The starting design is a 74-residue helical minibinder that rests its third and fourth helices against a mostly helical face of the target, an Hpt protein from Desulfovibrionaceae.

Target sequence: MTDSIFDSHQFLQSLAGDEELAHELLGAFMEDSPERKKALAQALDENDAEKASKLAHSLKGMCGVVRAKPLVDVALLMENSARENDLETTKTHFSEFTVKLDKAHEEMKTFSQG

Starting binder sequence: SEELAELLGGVSEEEIDELERRVKELLRKKPTAAIETIADFAFKVIGKARETKNRKYYIRALKLIAAIEREVAQ

Backbone model:
């Protein structure tokens, strides 16, 4: 049994208990994060380390807003390895990020429905 | 009439411009990745407010600005 990716309690607490705002931000996250991840994949395919680092930075911020610490940690690793032009390591982190993002989306859908 | 309904539920360009100015001000004060992220969401919502003139988007943008303010404070 793995720990959750999305910390819904901490997320709601960060918004002073505003459930409406929480659902709005989660909706935006679930809509935007796949597009940002796709852009990062394209930057890696193009060997564009600077663009990959910027996109990882952006994903790190998005994941931080929704209090998904395991995703923040992997995004930081991607940002750092891309900044060092180590795209092989970045691709390994990207695979881990993809798995965790899929799980986070499932957890967020459960929270939004319940 | 339609004009009255729009006035009761609408938002002025001036109000929308003020939202945009506030987000930019906060972003300059503390441009962390988290604040940049919420600001990006706020700009999208402000864009919807400008397109539709629907006050619900104005209210959403105000809530996002409050979230940015909390991040700046912490």

All structures and binding effects described here are computed predictions, not measurements.

On binder helix 3, Ala33 and Glu36 meet target His57, Thr37 lies over target Gly61, Met62 and Val65, and Ile38 also touches that valine. Further along, Phe41 covers target Leu25 and Ala28, and Lys44 pairs with target Asp32. From helix 4, Arg60, Lys63 and Glu71 form salt bridges to target Glu24, Glu20 and Arg67 respectively, while Leu64 leans on target Leu21 and Leu25. Each candidate mutates the binder and is compared with the incumbent, meaning the best design so far.

With Phe41Lys, the binder is predicted to hold the target about as tightly as before. The lysine only grazes target Leu25 and Ala28, where the ring sat, and the bridge from binder Lys44 to target Asp32 goes, along with some helix 4 packing. Binder Ala33 gains contact with target Lys60, but the contacts do not really explain why the losses cost so little. The starting design remains the incumbent.

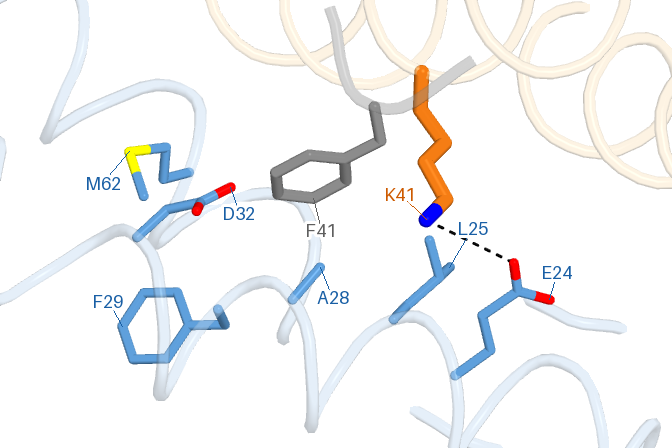
Phe41Lys near target Leu25, Ala28 and Asp32, with the old side chain in gray, the new one in orange and target residues in blue. The close-ups each come from a single predicted structure, whose polar contacts are dashed; only those that persist from model to model count as bonds in the text.

The Ala67Leu mutant is expected to bind more avidly than the incumbent. Alanine on helix 4 hardly reaches target Leu15 and Leu21, whereas leucine settles against Leu15, probably burying more nonpolar surface. Binder Lys63 also trades its packing against target Leu21 for a salt bridge to target Asp18, and binder Leu64 loses touch with target Leu25. Leu67 is carried forward.

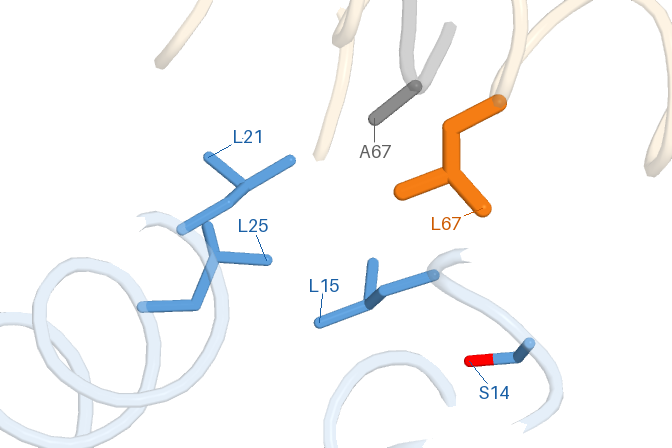
Ala67Leu beside target Ser14, Leu15, Leu21 and Leu25.

Once Ala33His is in the sequence, predicted affinity is lower. The alanine methyl sits against target His57, and with histidine there the binder cannot be placed reliably. A plausible reading is that this spot lacks room for a ring.

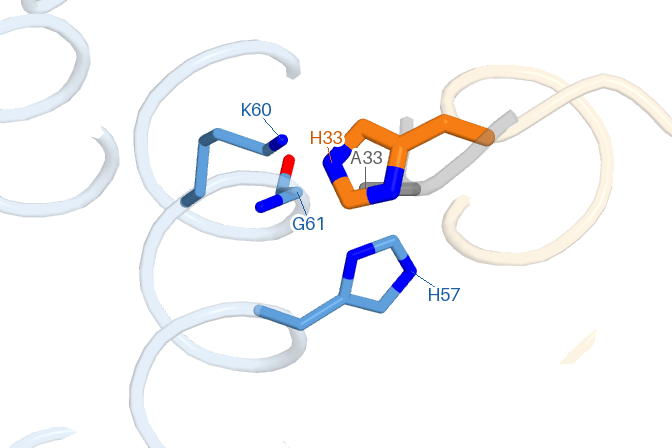
Ala33His with target His57, Lys60 and Gly61.

With Glu36Thr, the modelled binder grips the target less tightly. Glutamate hydrogen-bonds to target His57, while threonine finds no lasting partner, presumably because it is too short to span the gap from helix 3.

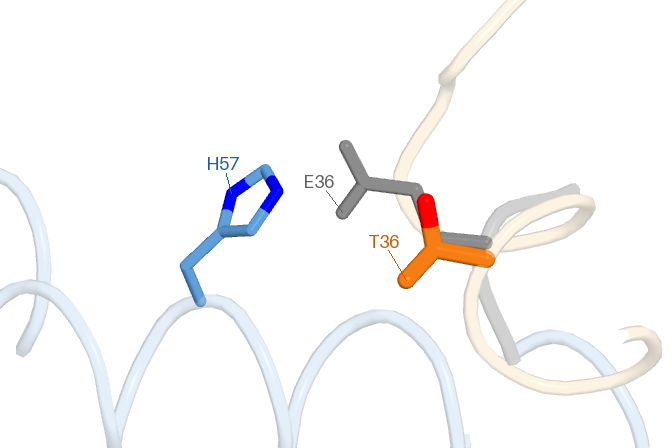
Glu36Thr opposite target His57.

The Ala33Glu/Lys63Arg mutant is predicted to bind far less avidly than the incumbent. Beforehand, Ala33 touches target His57 and Lys63 pairs with Asp18 in a target loop. Afterwards there is no trustworthy arrangement to inspect. Crowding at binder position 33 would fit the histidine result, but either mutation could contribute.

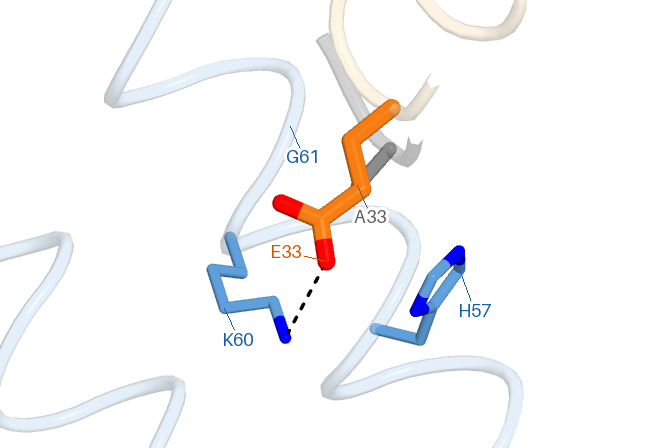
Ala33Glu next to target His57, Lys60 and Gly61.

Once Ile38Val/Lys63Arg is in place, computed affinity drops. Valine removes a carbon from the side chain that meets target Val65, and arginine keeps the charge facing target Asp18 but changes its shape and reach. Both look conservative, yet the docking becomes uncertain, and their effects cannot be separated.

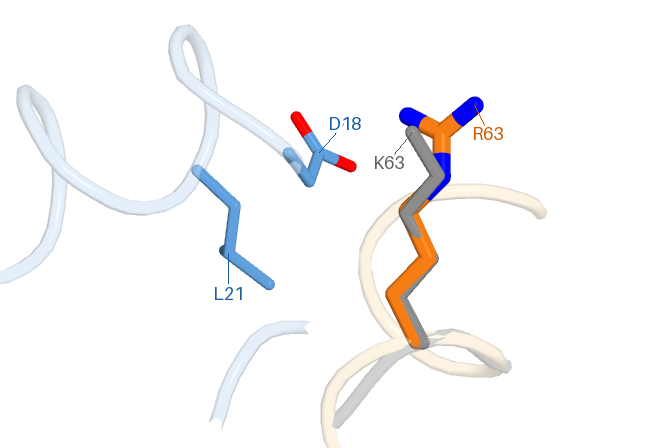
Lys63Arg near target Asp18 and Leu21, with the variant superimposed on the earlier design's pose.

With Ala33Gln/Phe41Met, binding is predicted to be looser. Glutamine enlarges the residue against target His57, and flexible methionine replaces the ring lying on target Leu25. Neither new side chain can be located with confidence. Since binder position 41 tolerated lysine earlier, suspicion leans toward position 33, though that is only an inference.

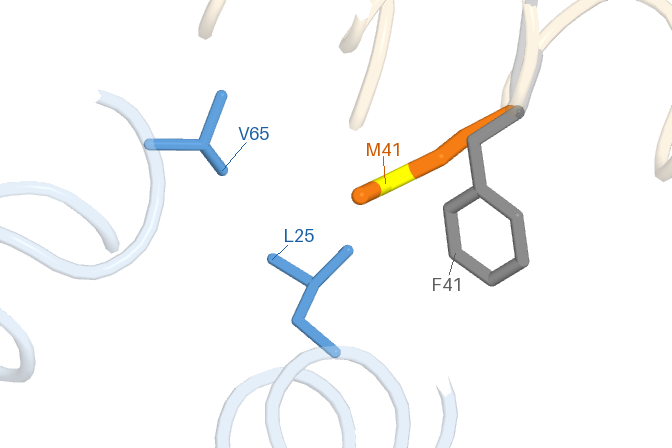
Phe41Met near target Leu25 and Val65, with the variant overlaid on the earlier design's pose.

The Thr37Ala/Glu71Tyr mutant is expected to bind more avidly than the incumbent. Ala37 still lies against target Gly61 and Met62, but gives up threonine's hydrogen bond to the Met62 backbone and its contact with target Val65. On helix 4, Tyr71 replaces the salt bridge to target Arg67 with a hydrogen bond. A small residue may nest more easily over a glycine, and tyrosine may suit the flat end of an arginine, but neither mutation is tested alone. Both are carried forward.

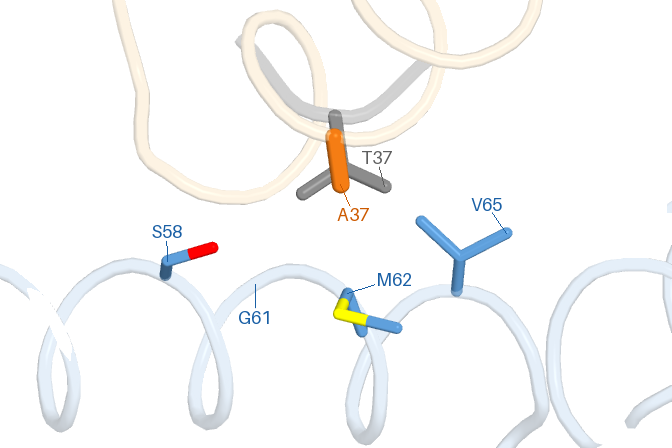
Thr37Ala against target Ser58, Gly61, Met62 and Val65.

Once Ala34Glu is added, predicted affinity is higher. Alanine on helix 3 only skims target Gly61 and Val65, while the longer glutamate lies along target Gly64 and Val65. Its negative charge may also suit a patch flanked by target Lys60 and Arg67, although no salt bridge appears. This candidate becomes the incumbent.

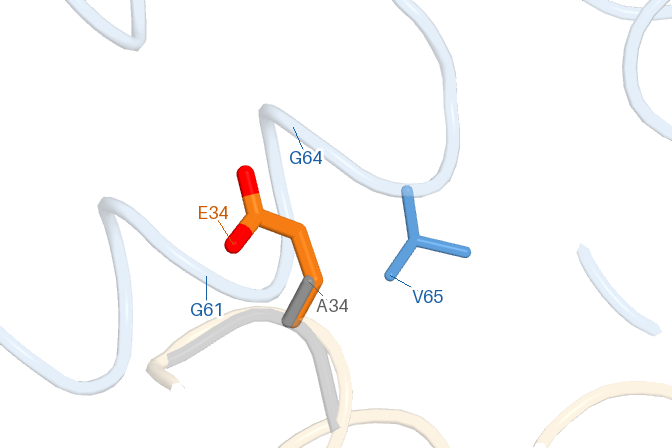
Ala34Glu alongside target Gly61, Gly64 and Val65.

With Ala33Thr/Glu36Gln, the binder is predicted to hold on far less tightly. Threonine keeps the contact with target His57, but glutamine loses the hydrogen bond to it, and binder Phe41 comes away from target Glu24. Glutamine is about as long as glutamate, so binder position 36 may need the carboxylate as well as the reach. The added bulk at position 33 could share the blame.

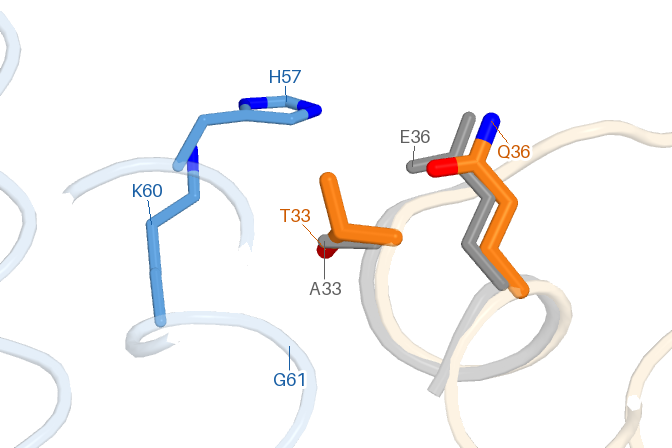
Ala33Thr/Glu36Gln around target His57, Lys60 and Gly61.

The Arg60Asn/Lys63Tyr mutant is computed to bind much less avidly than the incumbent. Arg60 packs and pairs with target Glu24, which asparagine scarcely reaches. Tyrosine rests on target Leu21 but forfeits lysine's bridges to target Asp18 and Glu20. Packing of binder Phe41 on target Glu24 and of binder Leu67 on target Leu15 also goes. Removing positive charge opposite this acidic stretch probably outweighs a new bridge from binder Asp40 to target Arg36.

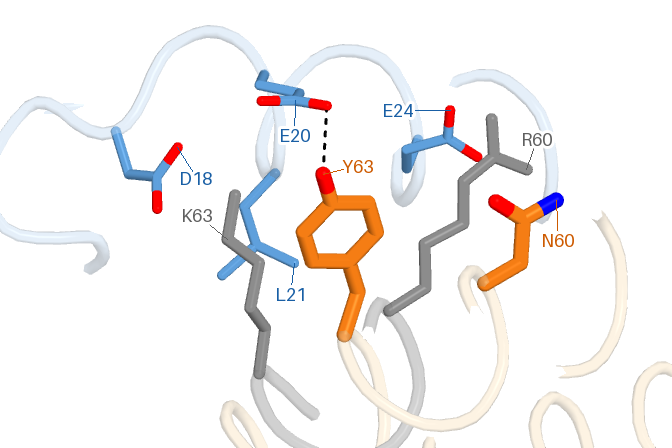
Arg60Asn/Lys63Tyr facing target Asp18, Glu20, Leu21 and Glu24.

Once Lys44Asp is in the sequence, modelled affinity is far lower. The salt bridge to target Asp32 gives way to neighbouring negative charges, which likely repel. Over on helix 4, binder Lys63 also loses its bridge to target Glu20.

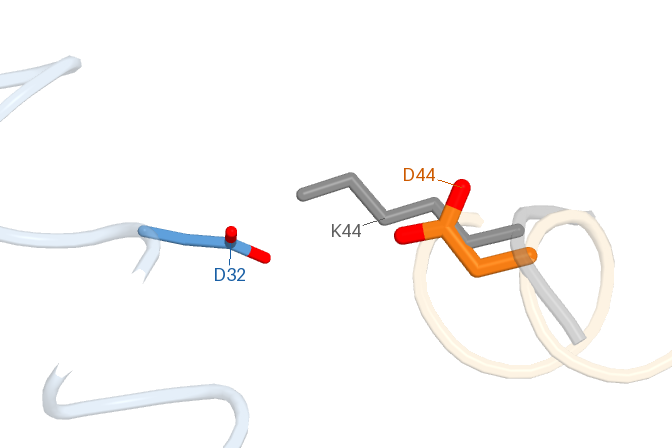
Lys44Asp opposite target Asp32.

With Lys63Ala, the binder is expected to bind less tightly. Alanine makes no persistent contact where lysine bridged target Asp18 and Glu20, which supports a role for that charge. Binder Asp40 now pairs with target Arg36, but also sits close to the like-charged target Asp32.

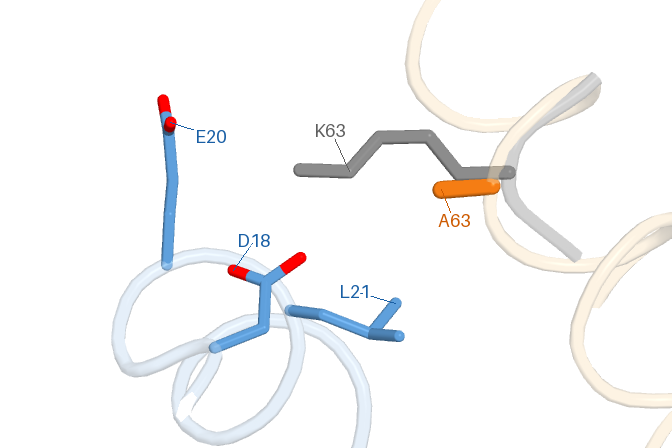
Lys63Ala with target Asp18, Glu20 and Leu21.

The Glu34Pro mutant is predicted to bind far less avidly than the incumbent. Proline merely brushes target Gly61 and Val65, losing glutamate's fit along target Gly64 and Val65. It also removes the charge and constrains the backbone of helix 3, either of which may add to the cost.

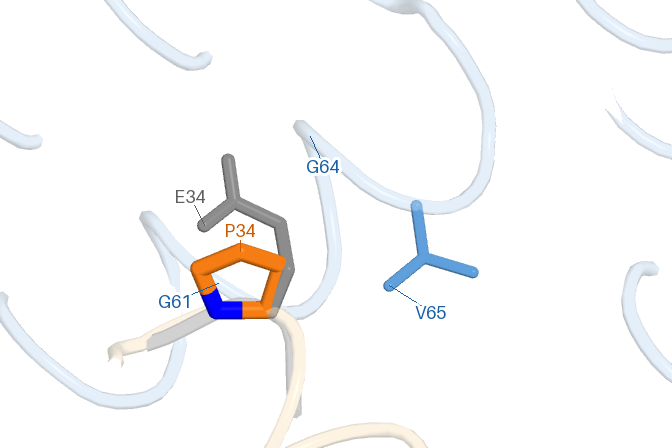
Glu34Pro near target Gly61, Gly64 and Val65.

Once Glu34Asn is introduced, computed affinity is lower. Asparagine makes only glancing contact with target Lys60, Gly61, Gly64 and Val65. It is polar but shorter than glutamate and neutral, so polarity alone seems insufficient here.

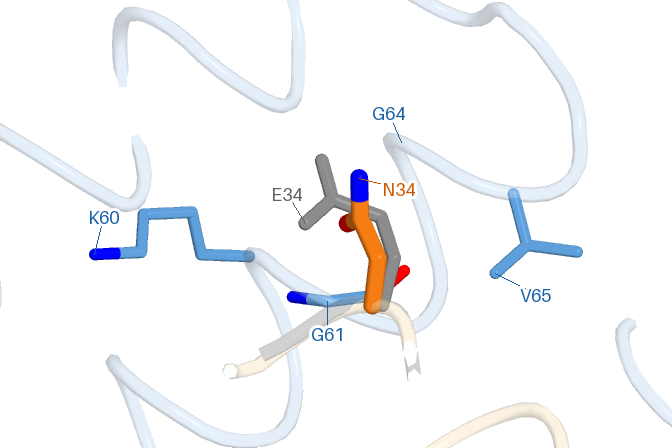
Glu34Asn among target Lys60, Gly61, Gly64 and Val65.

With Glu34Leu, predicted binding is far weaker. Leucine lies against target Gly64 and Val65 just as glutamate does, while binder Phe41 leaves target Glu24 and binder Asp40 gains a bridge to target Arg36. These contacts do not account for so large a drop. Glutamate's charge or unbranched shape may matter more than simply covering the patch.

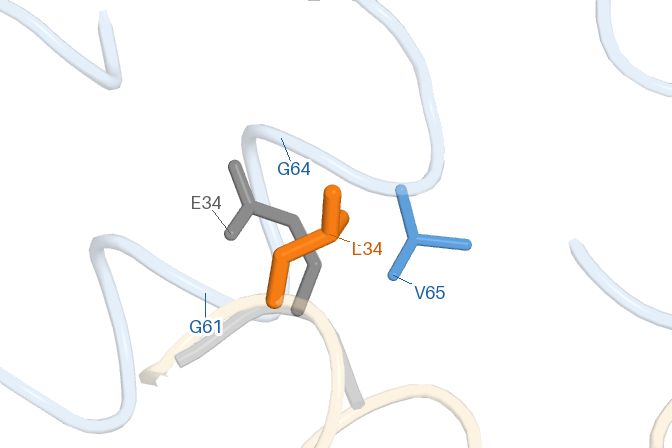
Glu34Leu beside target Gly61, Gly64 and Val65.

The Lys44Ile/Leu67His mutant is expected to bind much less avidly than the incumbent. Isoleucine cannot form lysine's salt bridge to target Asp32, and histidine puts a polar ring where leucine met target Leu15. The complex has no dependable geometry, so the new contacts are unknown, and either change could be responsible.

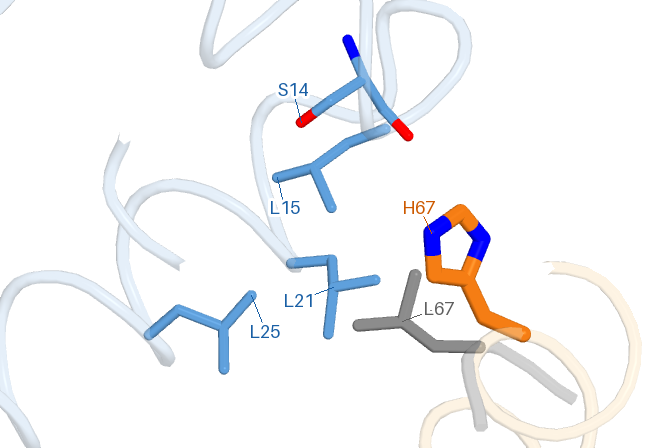
Leu67His near target Ser14, Leu15, Leu21 and Leu25, with the variant placed on the earlier design's pose.

Once Glu34Trp is in the sequence, predicted affinity falls sharply. Tryptophan spreads over target Gly61, Gly64 and Arg67 but no longer packs against target Val65. As with leucine, hydrophobic contact seems a poor substitute for the acidic side chain.

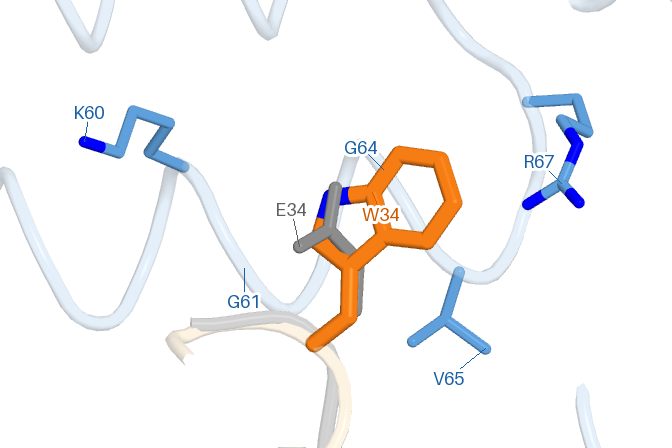
Glu34Trp with target Lys60, Gly61, Gly64, Val65 and Arg67.

With Lys44His, the modelled binder holds the target far less tightly. Histidine, shorter and mostly neutral, keeps no stable contact where lysine paired with target Asp32. That bridge also vanished with Phe41Lys at no evident cost, so keeping a positive charge nearby may matter more than the exact pairing.

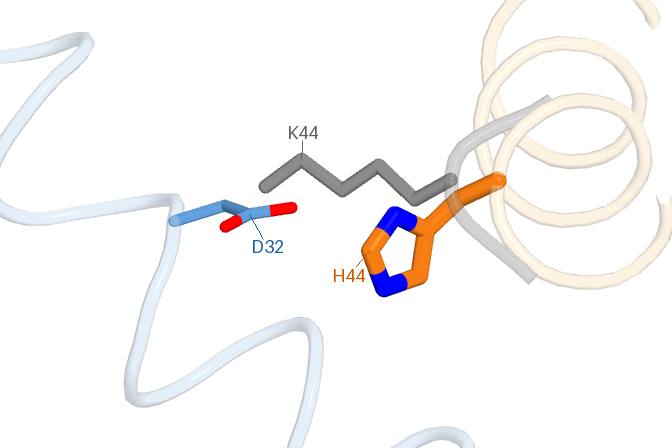
Lys44His across from target Asp32.

The best design overall is Ala34Glu/Thr37Ala/Ala67Leu/Glu71Tyr. It is predicted to bind far better than the starting design, and its interface is modelled with confidence.

Final binder sequence: SEELAELLGGVSEEEIDELERRVKELLRKKPTAEIEAIADFAFKVIGKARETKNRKYYIRALKLIALIERYVAQ

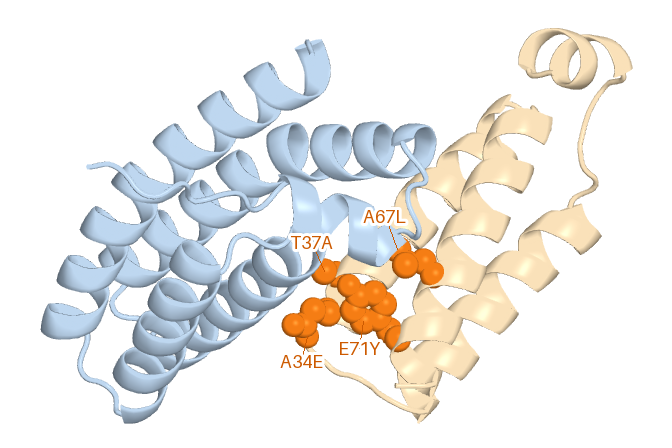
The whole final complex, with the target in pale blue, the binder in pale orange and the side chains that differ from the start as orange spheres.

For this target, the predictions favor compact nonpolar contacts bordered by complementary charges. On binder helix 3, that means alanine at 33 and glutamate at 36 against target His57, glutamate at 34 along target Gly64 and Val65, and lysine at 44 facing target Asp32. Binder Ile38 and Phe41 supply packing on target Val65 and Leu25, though position 38 is never varied alone and position 41 tolerates lysine in the starting design. On helix 4, they favor leucine at 67 against target Leu15 and lysine at 63 toward target Asp18 and Glu20, probably supported by Arg60 on target Glu24. Binder Ala37, over target Gly61 and Met62, and Tyr71, at target Arg67, are favored as a pair.

The predictions argue against enlarging binder position 33, shortening or neutralizing Glu36, and replacing Glu34 with proline, a short amide or a large hydrophobic residue. They also disfavor removing or reversing the positive charges that face the target's acidic residues.